The target is damage-inducible protein YebG, from Gammaproteobacteria.

Target sequence: MAVEIEYVVVRNGEKKMTFASKKEAEAWDKMLDMAEALSDWLAESPVELDEAQREALGLFFAERKEDLQNLLRGGKRPDPEPKKTKGELKAVDAA

Starting minibinder sequence: SNEEEDIKLLIYLFLLLAEEAQNGSEEAIELAKPAIESFSKSENEALRRAGRALQKILDEIENS

Structure prediction before any mutation:
Amino acid sequence: MAVEIEYVVVRNGEKKMTFASKKEAEAWDKMLDMAEALSDWLAESPVELDEAQREALGLFFAERKEDLQNLLRGGKRPDPEPKKTKGELKAVDAA
Amino acid sequence: SNEEEDIKLLIYLFLLLAEEAQNGSEEAIELAKPAIESFSKSENEALRRAGRALQKILDEIENS
């Protein structure tokens, strides 16, 4: 018999996913935050998509945020960014 | 101003989607289809051009 620890991501009062690692659970939760932000941004865009399509696209892009960052960096000059000290980090690999 | 930046970002995101489709992602293909229809109907010329480019990529994937 063994003791196991599980980290449960809960959103809107519902269990969504269980992880053995706190780090993985927190990363997944942040990925879902990004997916929601992207979905909301798409709703304001001139592209006509229904809610389900926006949510699916938001998740798709959020799951691939590293590829998105690499694409933006590979084709562009780095932008100088003002220093930020707020408590949240976006997936940061700015130059 | 803001709309122009949003349009550029939209095109950029959907080029990433197309790259994933070319790499074999069925999910990317299915997600791209409704967006292509919307791009092609847009009053914005850049979005219409992007829609045509995306459709061409999907056609080539299905024909290869």

All structures here are predicted, and each binding outcome is computed from the modelled interface rather than measured.

## Mutant 1

What happens when the binder's tyrosine 12 changes to lysine and alanine 32 to leucine?

Prediction: The pair is predicted to stabilize the complex, and this mutant becomes the running best. On the binder's first helix, Tyr12 lies against the target's Leu72 and Lys76, whereas the slimmer Lys12 meets target Leu71. Binder position 32, on the second helix, makes no lasting contact with the target as either residue. The contacts do not show which replacement brings the gain.

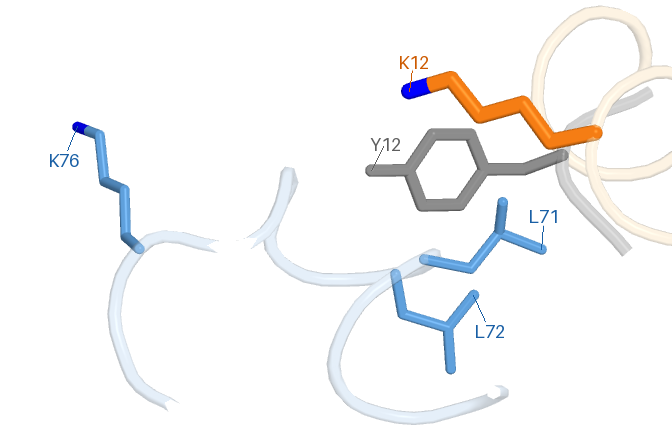
Binder tyrosine 12 to lysine, with the old side chain in gray, the new one in orange, and target Leu71, Leu72 and Lys76 in blue. Each close-up shows one of several predicted models, with close polar atoms joined by dashes; the description keeps to bonds found in a majority of the models.

## Mutant 2

How does the binder respond to changing aspartate 6 to phenylalanine and leucine 31 to phenylalanine?

Prediction: Predicted binding is greatly reduced, and neither replacement is kept. Binder Asp6 only grazes target Trp41, but Leu31, on the second helix, nestles among the target's Ala56, Leu57 and Phe60. A rigid ring may fit that space poorly, though the mutant cannot be placed on the target reliably enough to check.

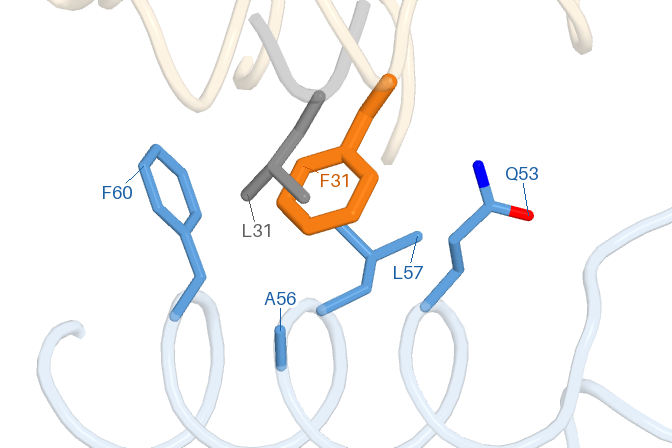
Binder leucine 31 to phenylalanine, beside target Gln53, Ala56, Leu57 and Phe60.

## Mutant 3

What follows from three binder replacements, leucine 13 to isoleucine, leucine 17 to phenylalanine and leucine 31 to valine?

Prediction: The calculation strongly disfavors this mutant, so the running best stands. Binder Leu13 touches target Trp41, Phe61 and Leu68, while binder Leu17 and Leu31 share the target's Leu57 and Phe60. All three positions stay hydrophobic, yet no dependable bound structure emerges, which suggests that side-chain shape matters on this surface.

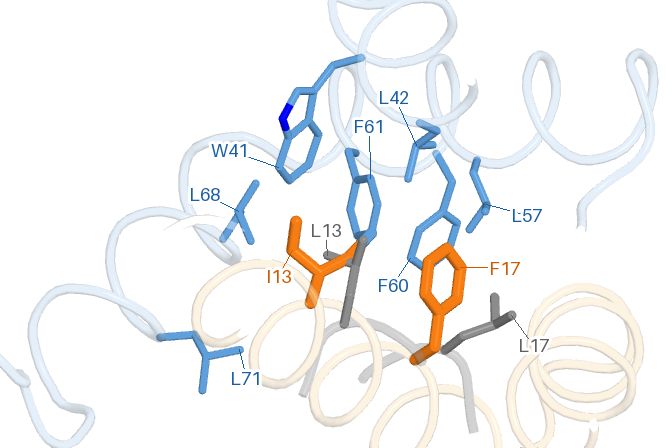
Binder leucine 13 to isoleucine and leucine 17 to phenylalanine, among target Trp41, Leu57, Phe60, Phe61 and Leu68.

## Mutant 4

What if the binder's first helix changes leucine 10 to phenylalanine and leucine 17 to phenylalanine?

Prediction: These replacements are predicted to be very harmful and are dropped. Binder Leu10 fits between target Trp41 and the loop residues Ser45, Pro46 and Val47, and binder Leu17 meets target Leu57, Phe60 and Phe61. Larger rings could crowd either site, but the mutant's position is too uncertain to tell.

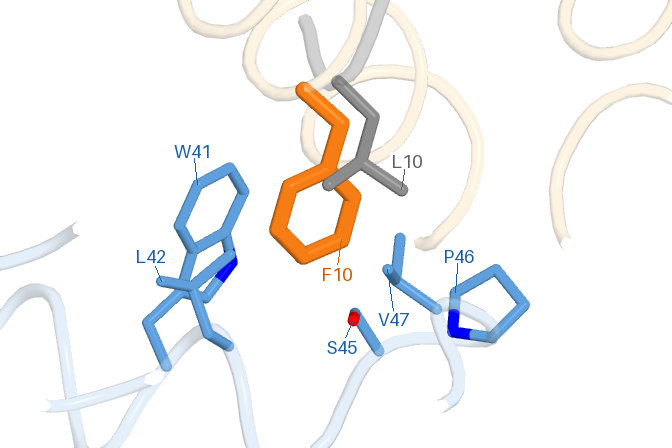
Binder leucine 10 to phenylalanine, near target Trp41, Leu42, Ser45, Pro46 and Val47.

## Mutant 5

What is the effect of changing the binder's serine 25 to leucine and glutamate 27 to methionine?

Prediction: The pair is predicted to diminish binding and is not carried forward. In the binder's loop, Ser25 skims target Phe60, and Leu25 does little more, brushing target Phe60 and Arg64. Met27 keeps the glutamate's contact with Phe60. However, binder Ala28 and Leu31 lose that ring and binder Leu16 loses target Phe61, so the replacements may disturb existing packing.

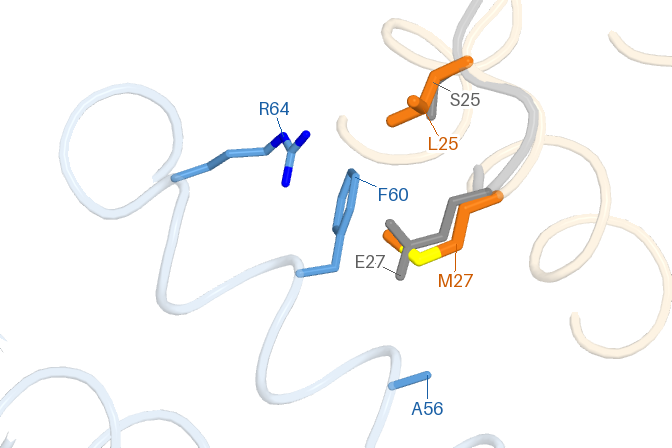
Binder serine 25 to leucine and glutamate 27 to methionine, with target Ala56, Phe60 and Arg64.

## Mutant 6

How does the binder fare with aspartate 6 to arginine and glutamate 20 to tyrosine?

Prediction: Predicted binding is improved, and both replacements enter the running best. Where Asp6 hardly reaches target Trp41, the longer Arg6 rests on both Trp41 and Ser45. Binder Glu20 forms a salt bridge with target Arg64 but sits near the like charge of target Asp67. Tyr20 retains the packing against target Phe60 and Arg64 and hydrogen-bonds to Asp67. Either replacement could account for the gain, which comes despite binder Leu13 losing target Leu68.

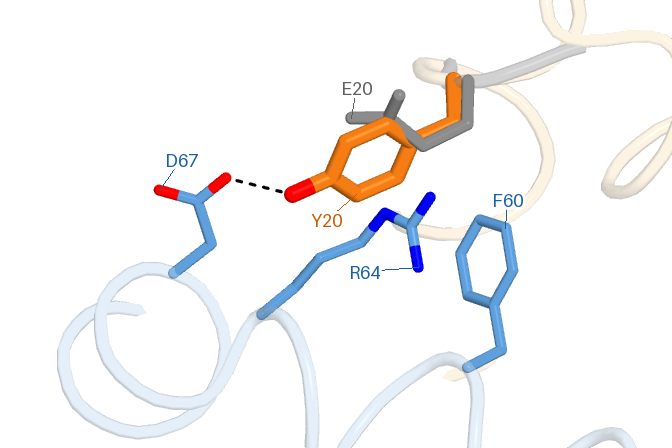
Binder glutamate 20 to tyrosine, beside target Phe60, Arg64 and Asp67.

## Mutant 7

What comes of changing the binder's leucine 13 to phenylalanine and glutamate 27 to aspartate?

Prediction: This mutant is predicted to destabilize the complex and is set aside. Binder Leu13 rests on target Phe61, and Phe13 also reaches the target's Trp41, Leu42 and Leu68. The shorter Asp27 still touches target Phe60. But the binder shifts and its Arg6 loses Trp41, so making room for the ring may cost more than the new contacts return.

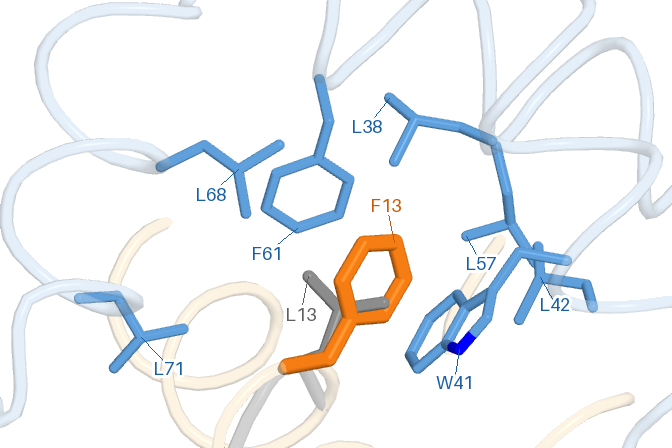
Binder leucine 13 to phenylalanine near target Trp41, Leu42, Phe61 and Leu68, with the old binder overlaid on the new pose.

## Mutant 8

What happens with glutamate 3 to leucine and serine 25 to leucine in the binder?

Prediction: Predicted binding is sharply reduced, leaving the running best in place. Both original residues are peripheral, with binder Glu3 just brushing target Pro46 and binder Ser25 just brushing target Phe60. The mutant has no trustworthy bound arrangement, and these faint contacts do not explain so large a loss.

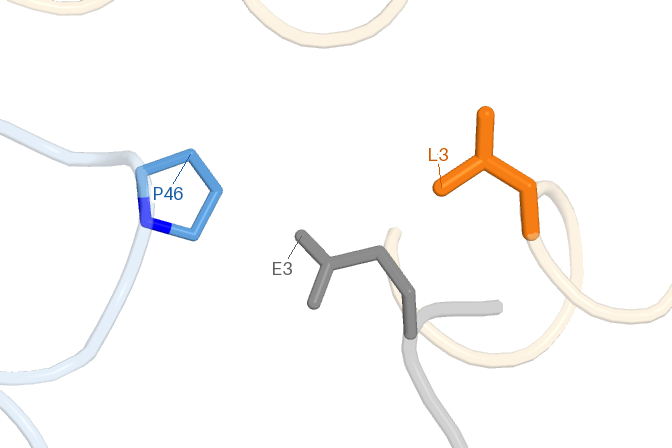
Binder glutamate 3 to leucine beside target Pro46, with the mutant overlaid on the earlier design's pose.

## Mutant 9

What do glutamate 3 to tyrosine and glutamate 27 to tyrosine do for the binder?

Prediction: Predicted binding is essentially unchanged, and the replacements are not adopted. Binder Tyr3 settles against target Pro46, which Glu3 scarcely reaches, and binder Ile7 joins it there. Tyr27 lies on target Phe60 as Glu27 does. Extra contact at the rim of the interface appears to add little here.

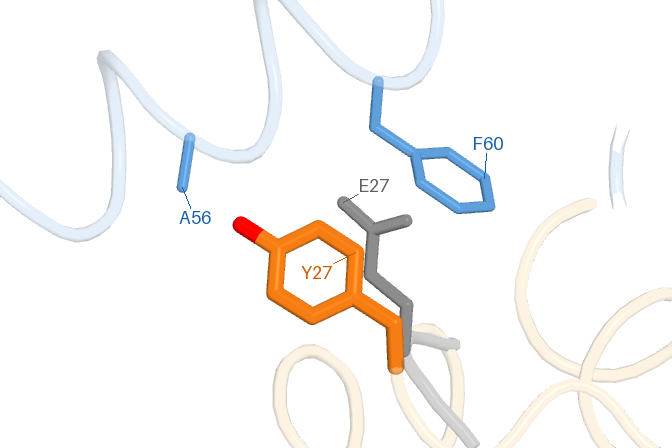
Binder glutamate 27 to tyrosine near target Ala56 and Phe60, with the old binder overlaid on the new pose.

## Mutant 10

How does the binder take leucine 10 to phenylalanine, leucine 31 to valine and serine 38 to tyrosine?

Prediction: The trio is predicted to destabilize the complex severely and is discarded. Binder Leu10 and Leu31 occupy the patches around target Trp41 and Leu57, respectively. Binder Ser38 lies against target Val47 and Glu48 and hydrogen-bonds to the Glu48 backbone. Crowding at positions 10 and 38 or a gap at 31 could be responsible, but there is no reliable model of the mutant complex to decide.

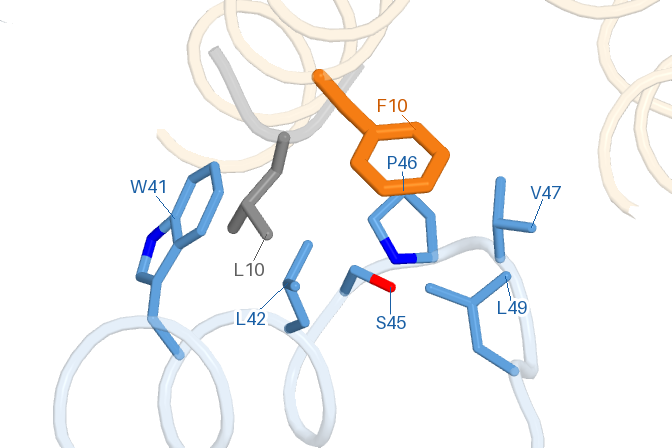
Binder leucine 10 to phenylalanine, among target Trp41, Leu42, Ser45, Pro46, Val47 and Leu49.

## Mutant 11

What if the binder's leucine 13 changes to isoleucine and phenylalanine 39 to leucine?

Prediction: The pair is predicted to be harmless but no real help, so the running best stays. Ile13 adds target Trp41 and Leu68 to the Phe61 contact of Leu13, and Leu39 touches target Val47 as Phe39 does. Binder Phe14 also gains Val47, and binder Glu27 forms a salt bridge with target Arg64. Since Ile13 is tolerated here, the loss in mutant 3 more likely involves position 17 or 31.

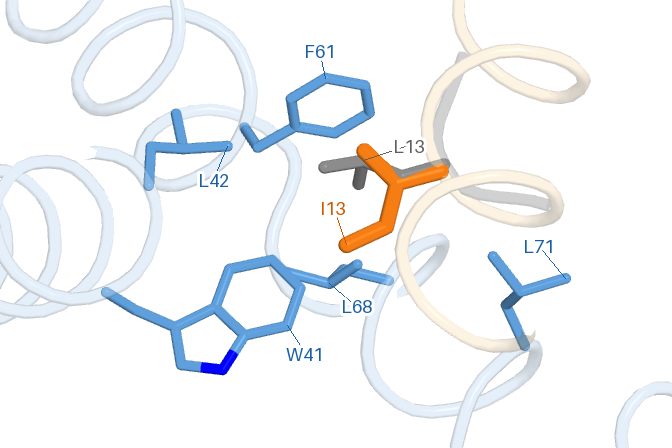
Binder leucine 13 to isoleucine, with target Trp41, Leu42, Phe61, Leu68 and Leu71.

## Mutant 12

What results from glutamate 27 to aspartate and alanine 28 to leucine on the binder's second helix?

Prediction: The mutant is disfavored by the calculation and is not kept. Binder Glu27, Ala28 and Leu31 all touch target Phe60 in the running best. Afterward, Leu28 holds that contact, but Asp27 has no steady partner and Leu31 loses the ring. A shorter residue beside a bulkier one may spoil the helix's fit around Phe60.

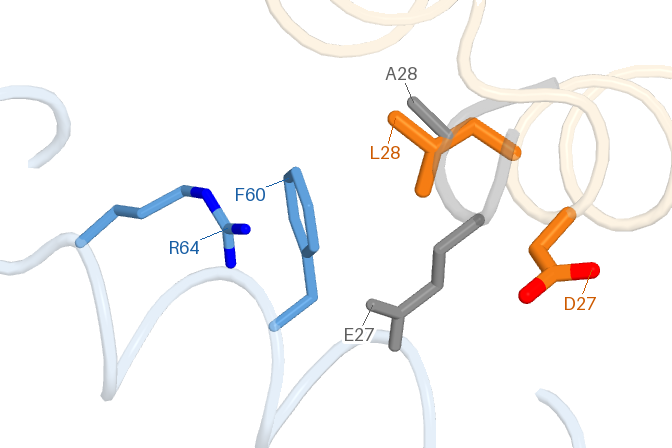
Binder glutamate 27 to aspartate and alanine 28 to leucine, beside target Phe60 and Arg64.

## Mutant 13

How do leucine 17 to methionine and leucine 31 to tryptophan affect the binder?

Prediction: They are predicted to diminish binding greatly, and both are dropped. Met17 keeps target Phe61 but trades Phe60 for Leu57. Trp31 keeps target Ala56 and Leu57 but trades Phe60 for Gln53, which binder Pro34 no longer touches. Both positions thus let go of target Phe60, a plausible reason for the loss.

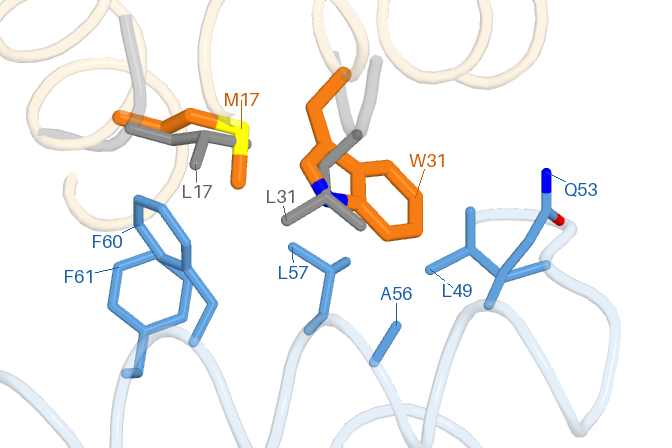
Binder leucine 17 to methionine and leucine 31 to tryptophan, among target Gln53, Ala56, Leu57, Phe60 and Phe61.

## Mutant 14

What happens when the binder's lysine 12 changes to histidine and alanine 35 to tyrosine?

Prediction: Predicted binding is much reduced, so the running best holds. His12 only skims target Leu71, on which Lys12 rests. Ala35 makes glancing contact with target Leu49, whereas Tyr35 presses against Val47, Leu49 and Leu57. Binder Leu10 and Ser38 lose their packing with target Pro46 and Glu48, respectively, suggesting that the large ring may wedge the binder away from this loop.

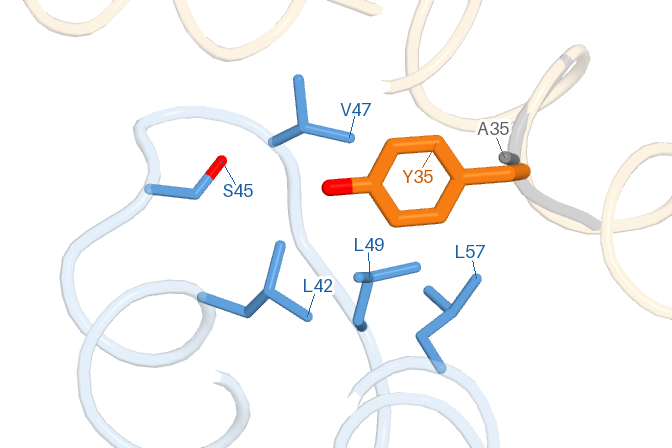
Binder alanine 35 to tyrosine near target Val47, Leu49 and Leu57, with the old binder overlaid on the new pose.

## Mutant 15

What follows from arginine 6 to glutamate and leucine 17 to phenylalanine in the binder?

Prediction: This pair is predicted to be very harmful and is left behind. Glu6 gives up the arginine's packing against target Trp41 and Ser45, retaining only a light touch on Trp41. Phe17 adds target Leu57 to Phe60 and Phe61, but binder Leu31 loses Phe60 and picks up target Gln53. The ring may displace its neighbor, although the loss at position 6 could matter as well.

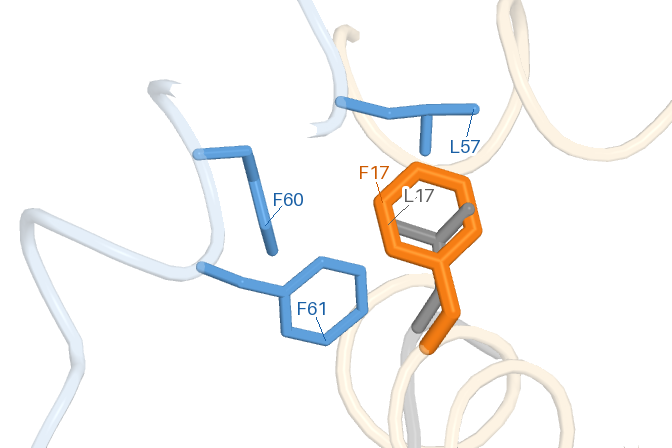
Binder leucine 17 to phenylalanine, beside target Leu57, Phe60 and Phe61.

## Mutant 16

How does the binder fare with leucine 13 to methionine, leucine 16 to phenylalanine and serine 38 to alanine?

Prediction: Together they are predicted to boost binding, giving a new running best. Flexible Met13 reaches target Trp41 and Leu68 as well as Phe61. Phe16 keeps the leucine's contacts with target Phe61, Asp67 and Leu71 and adds Arg64 and Leu68. Ala38 gives up the serine's hydrogen bond but touches target Leu49 along with Val47 and Glu48.

The binder also shifts: its Arg6 hydrogen-bonds to the backbone of target Glu44, its Lys12 moves from target Leu71 to Leu72, and its Leu17 loses target Phe61. Broader hydrophobic coverage may explain the gain, but no single replacement can take the credit.

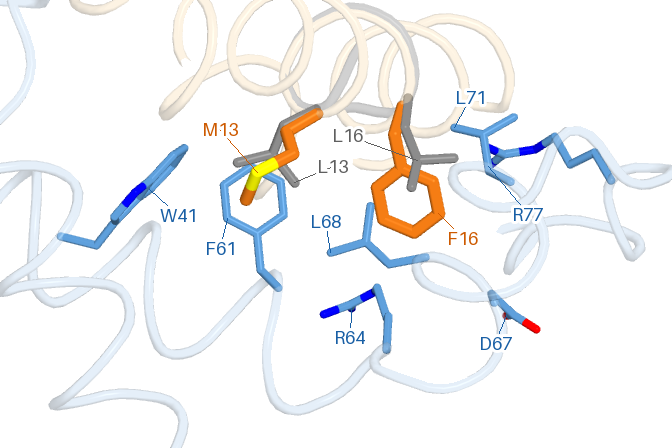
Binder leucine 13 to methionine and leucine 16 to phenylalanine among target Trp41, Phe61, Arg64, Asp67, Leu68 and Leu71, with the old binder overlaid on the new pose.

## Mutant 17

What is the effect of the binder replacements asparagine 2 to proline, tyrosine 20 to glutamate and leucine 47 to isoleucine?

Prediction: Predicted binding is about the same, and none is retained. Binder position 2 has no lasting target contact either way. Glu20 keeps target Phe60 but loses the tyrosine's contacts with Arg64, Asp67 and Pro80. On the binder's third helix, Ile47 adds target Val47 to Pro46, while binder Ile7 and Leu10 lose Pro46. The contacts do not explain why these losses cost so little.

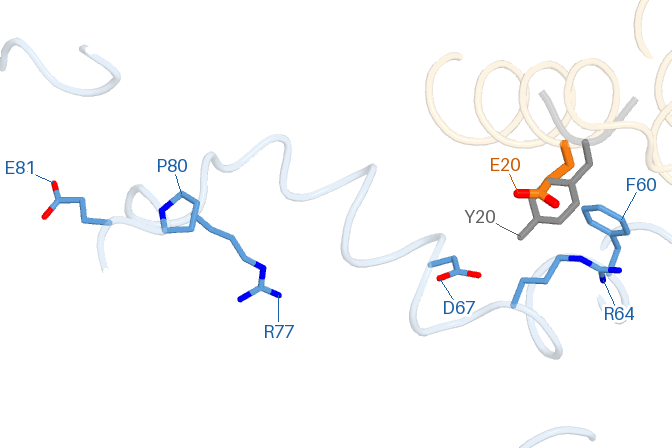
Binder tyrosine 20 to glutamate, near target Phe60, Arg64, Asp67 and Pro80.

## Mutant 18

What if the binder combines tyrosine 20 to glutamate with proline 34 to isoleucine?

Prediction: The calculation neither clearly favors nor disfavors the pair, so the running best remains. Glu20 exchanges the hydrogen bond to target Asp67 for a salt bridge with target Arg64, which may offset having two negative charges close together. Binder Ile34 touches target Gln53 just as Pro34 does. Some packing by binder Leu31 and Ala38 is lost without evident cost.

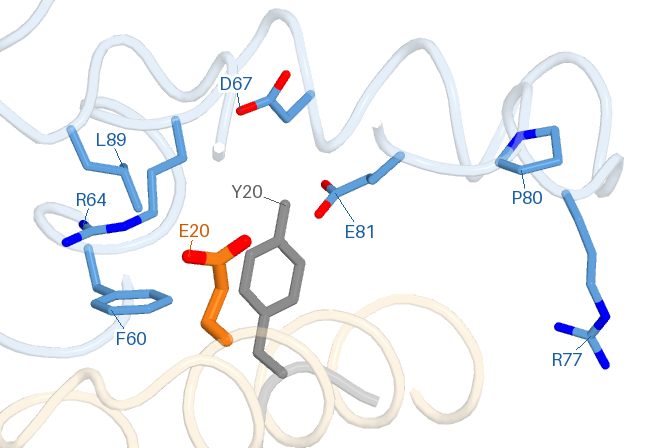
Binder tyrosine 20 to glutamate, with target Phe60, Arg64, Asp67, Arg77 and Pro80.

## Mutant 19

What comes of tyrosine 20 to glutamate, serine 25 to aspartate and lysine 56 to arginine in the binder?

Prediction: The replacements are predicted to be roughly neutral and are not carried forward. Of the tyrosine's partners, Glu20 keeps only target Phe60. Binder Asp25 gains a salt bridge with target Arg64 as binder Glu27 loses its own, so one acid seems to stand in for another. Binder position 56 has no steady target contact as lysine or arginine.

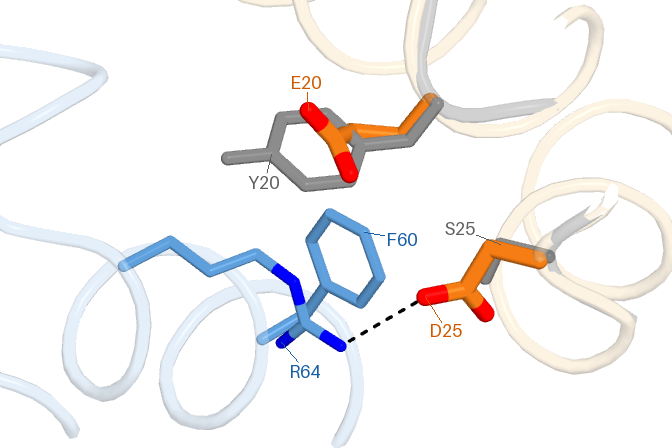
Binder tyrosine 20 to glutamate and serine 25 to aspartate beside target Phe60 and Arg64, with the old binder overlaid on the new pose.

## The overall best

Mutant 16 is the overall best, with a confidently modelled interface and predicted binding far better than at the start. It carries aspartate 6 to arginine, tyrosine 12 to lysine, leucine 13 to methionine, leucine 16 to phenylalanine, glutamate 20 to tyrosine, alanine 32 to leucine and serine 38 to alanine.

Final sequence: SNEEERIKLLIKMFLFLAEYAQNGSEEAIELLKPAIEAFSKSENEALRRAGRALQKILDEIENS

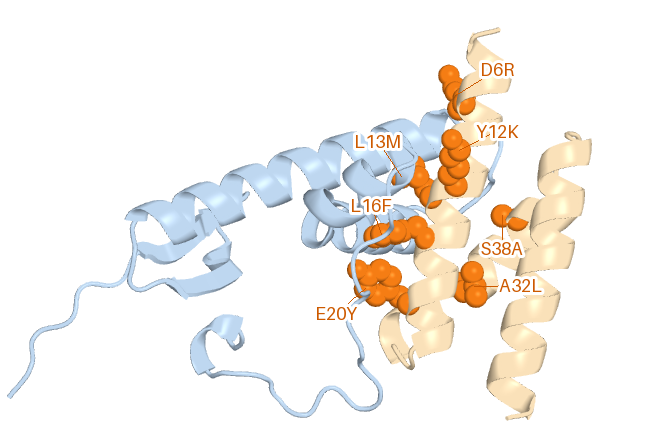
The whole final complex, with the target in pale blue, the binder in pale orange, and side chains that differ from the start as orange spheres.

## What YebG wants from a binder

The predictions favor a hydrophobic face on the binder's first two helices. Binder Leu10 sits between target Trp41 and the adjoining loop, and binder Leu17 and Leu31 hold target Phe60. Every mutant that replaces one of these leucines is strongly disfavored, though always with other replacements present. Binder Met13 and Phe16, covering target Phe61 and Leu68, are favored as a set with a small Ala38. Position 13 also tolerates isoleucine, while the mutant with phenylalanine there is disfavored.

At the edges, the favored binders have a long Arg6 against target Trp41 and Lys12 near target Leu71 or Leu72. Binder position 20 accepts tyrosine or glutamate, since all three mutants that restore glutamate leave predicted binding about unchanged.

The predictions argue against aromatic rings at binder positions 10, 17, 31 and 35, and against the tested combinations containing Leu25, Asp27 or Leu28. Added contacts alone are a poor guide. The calculation tends to favor side chains that extend the interface while preserving the packing around the target's Trp41 and Phe60.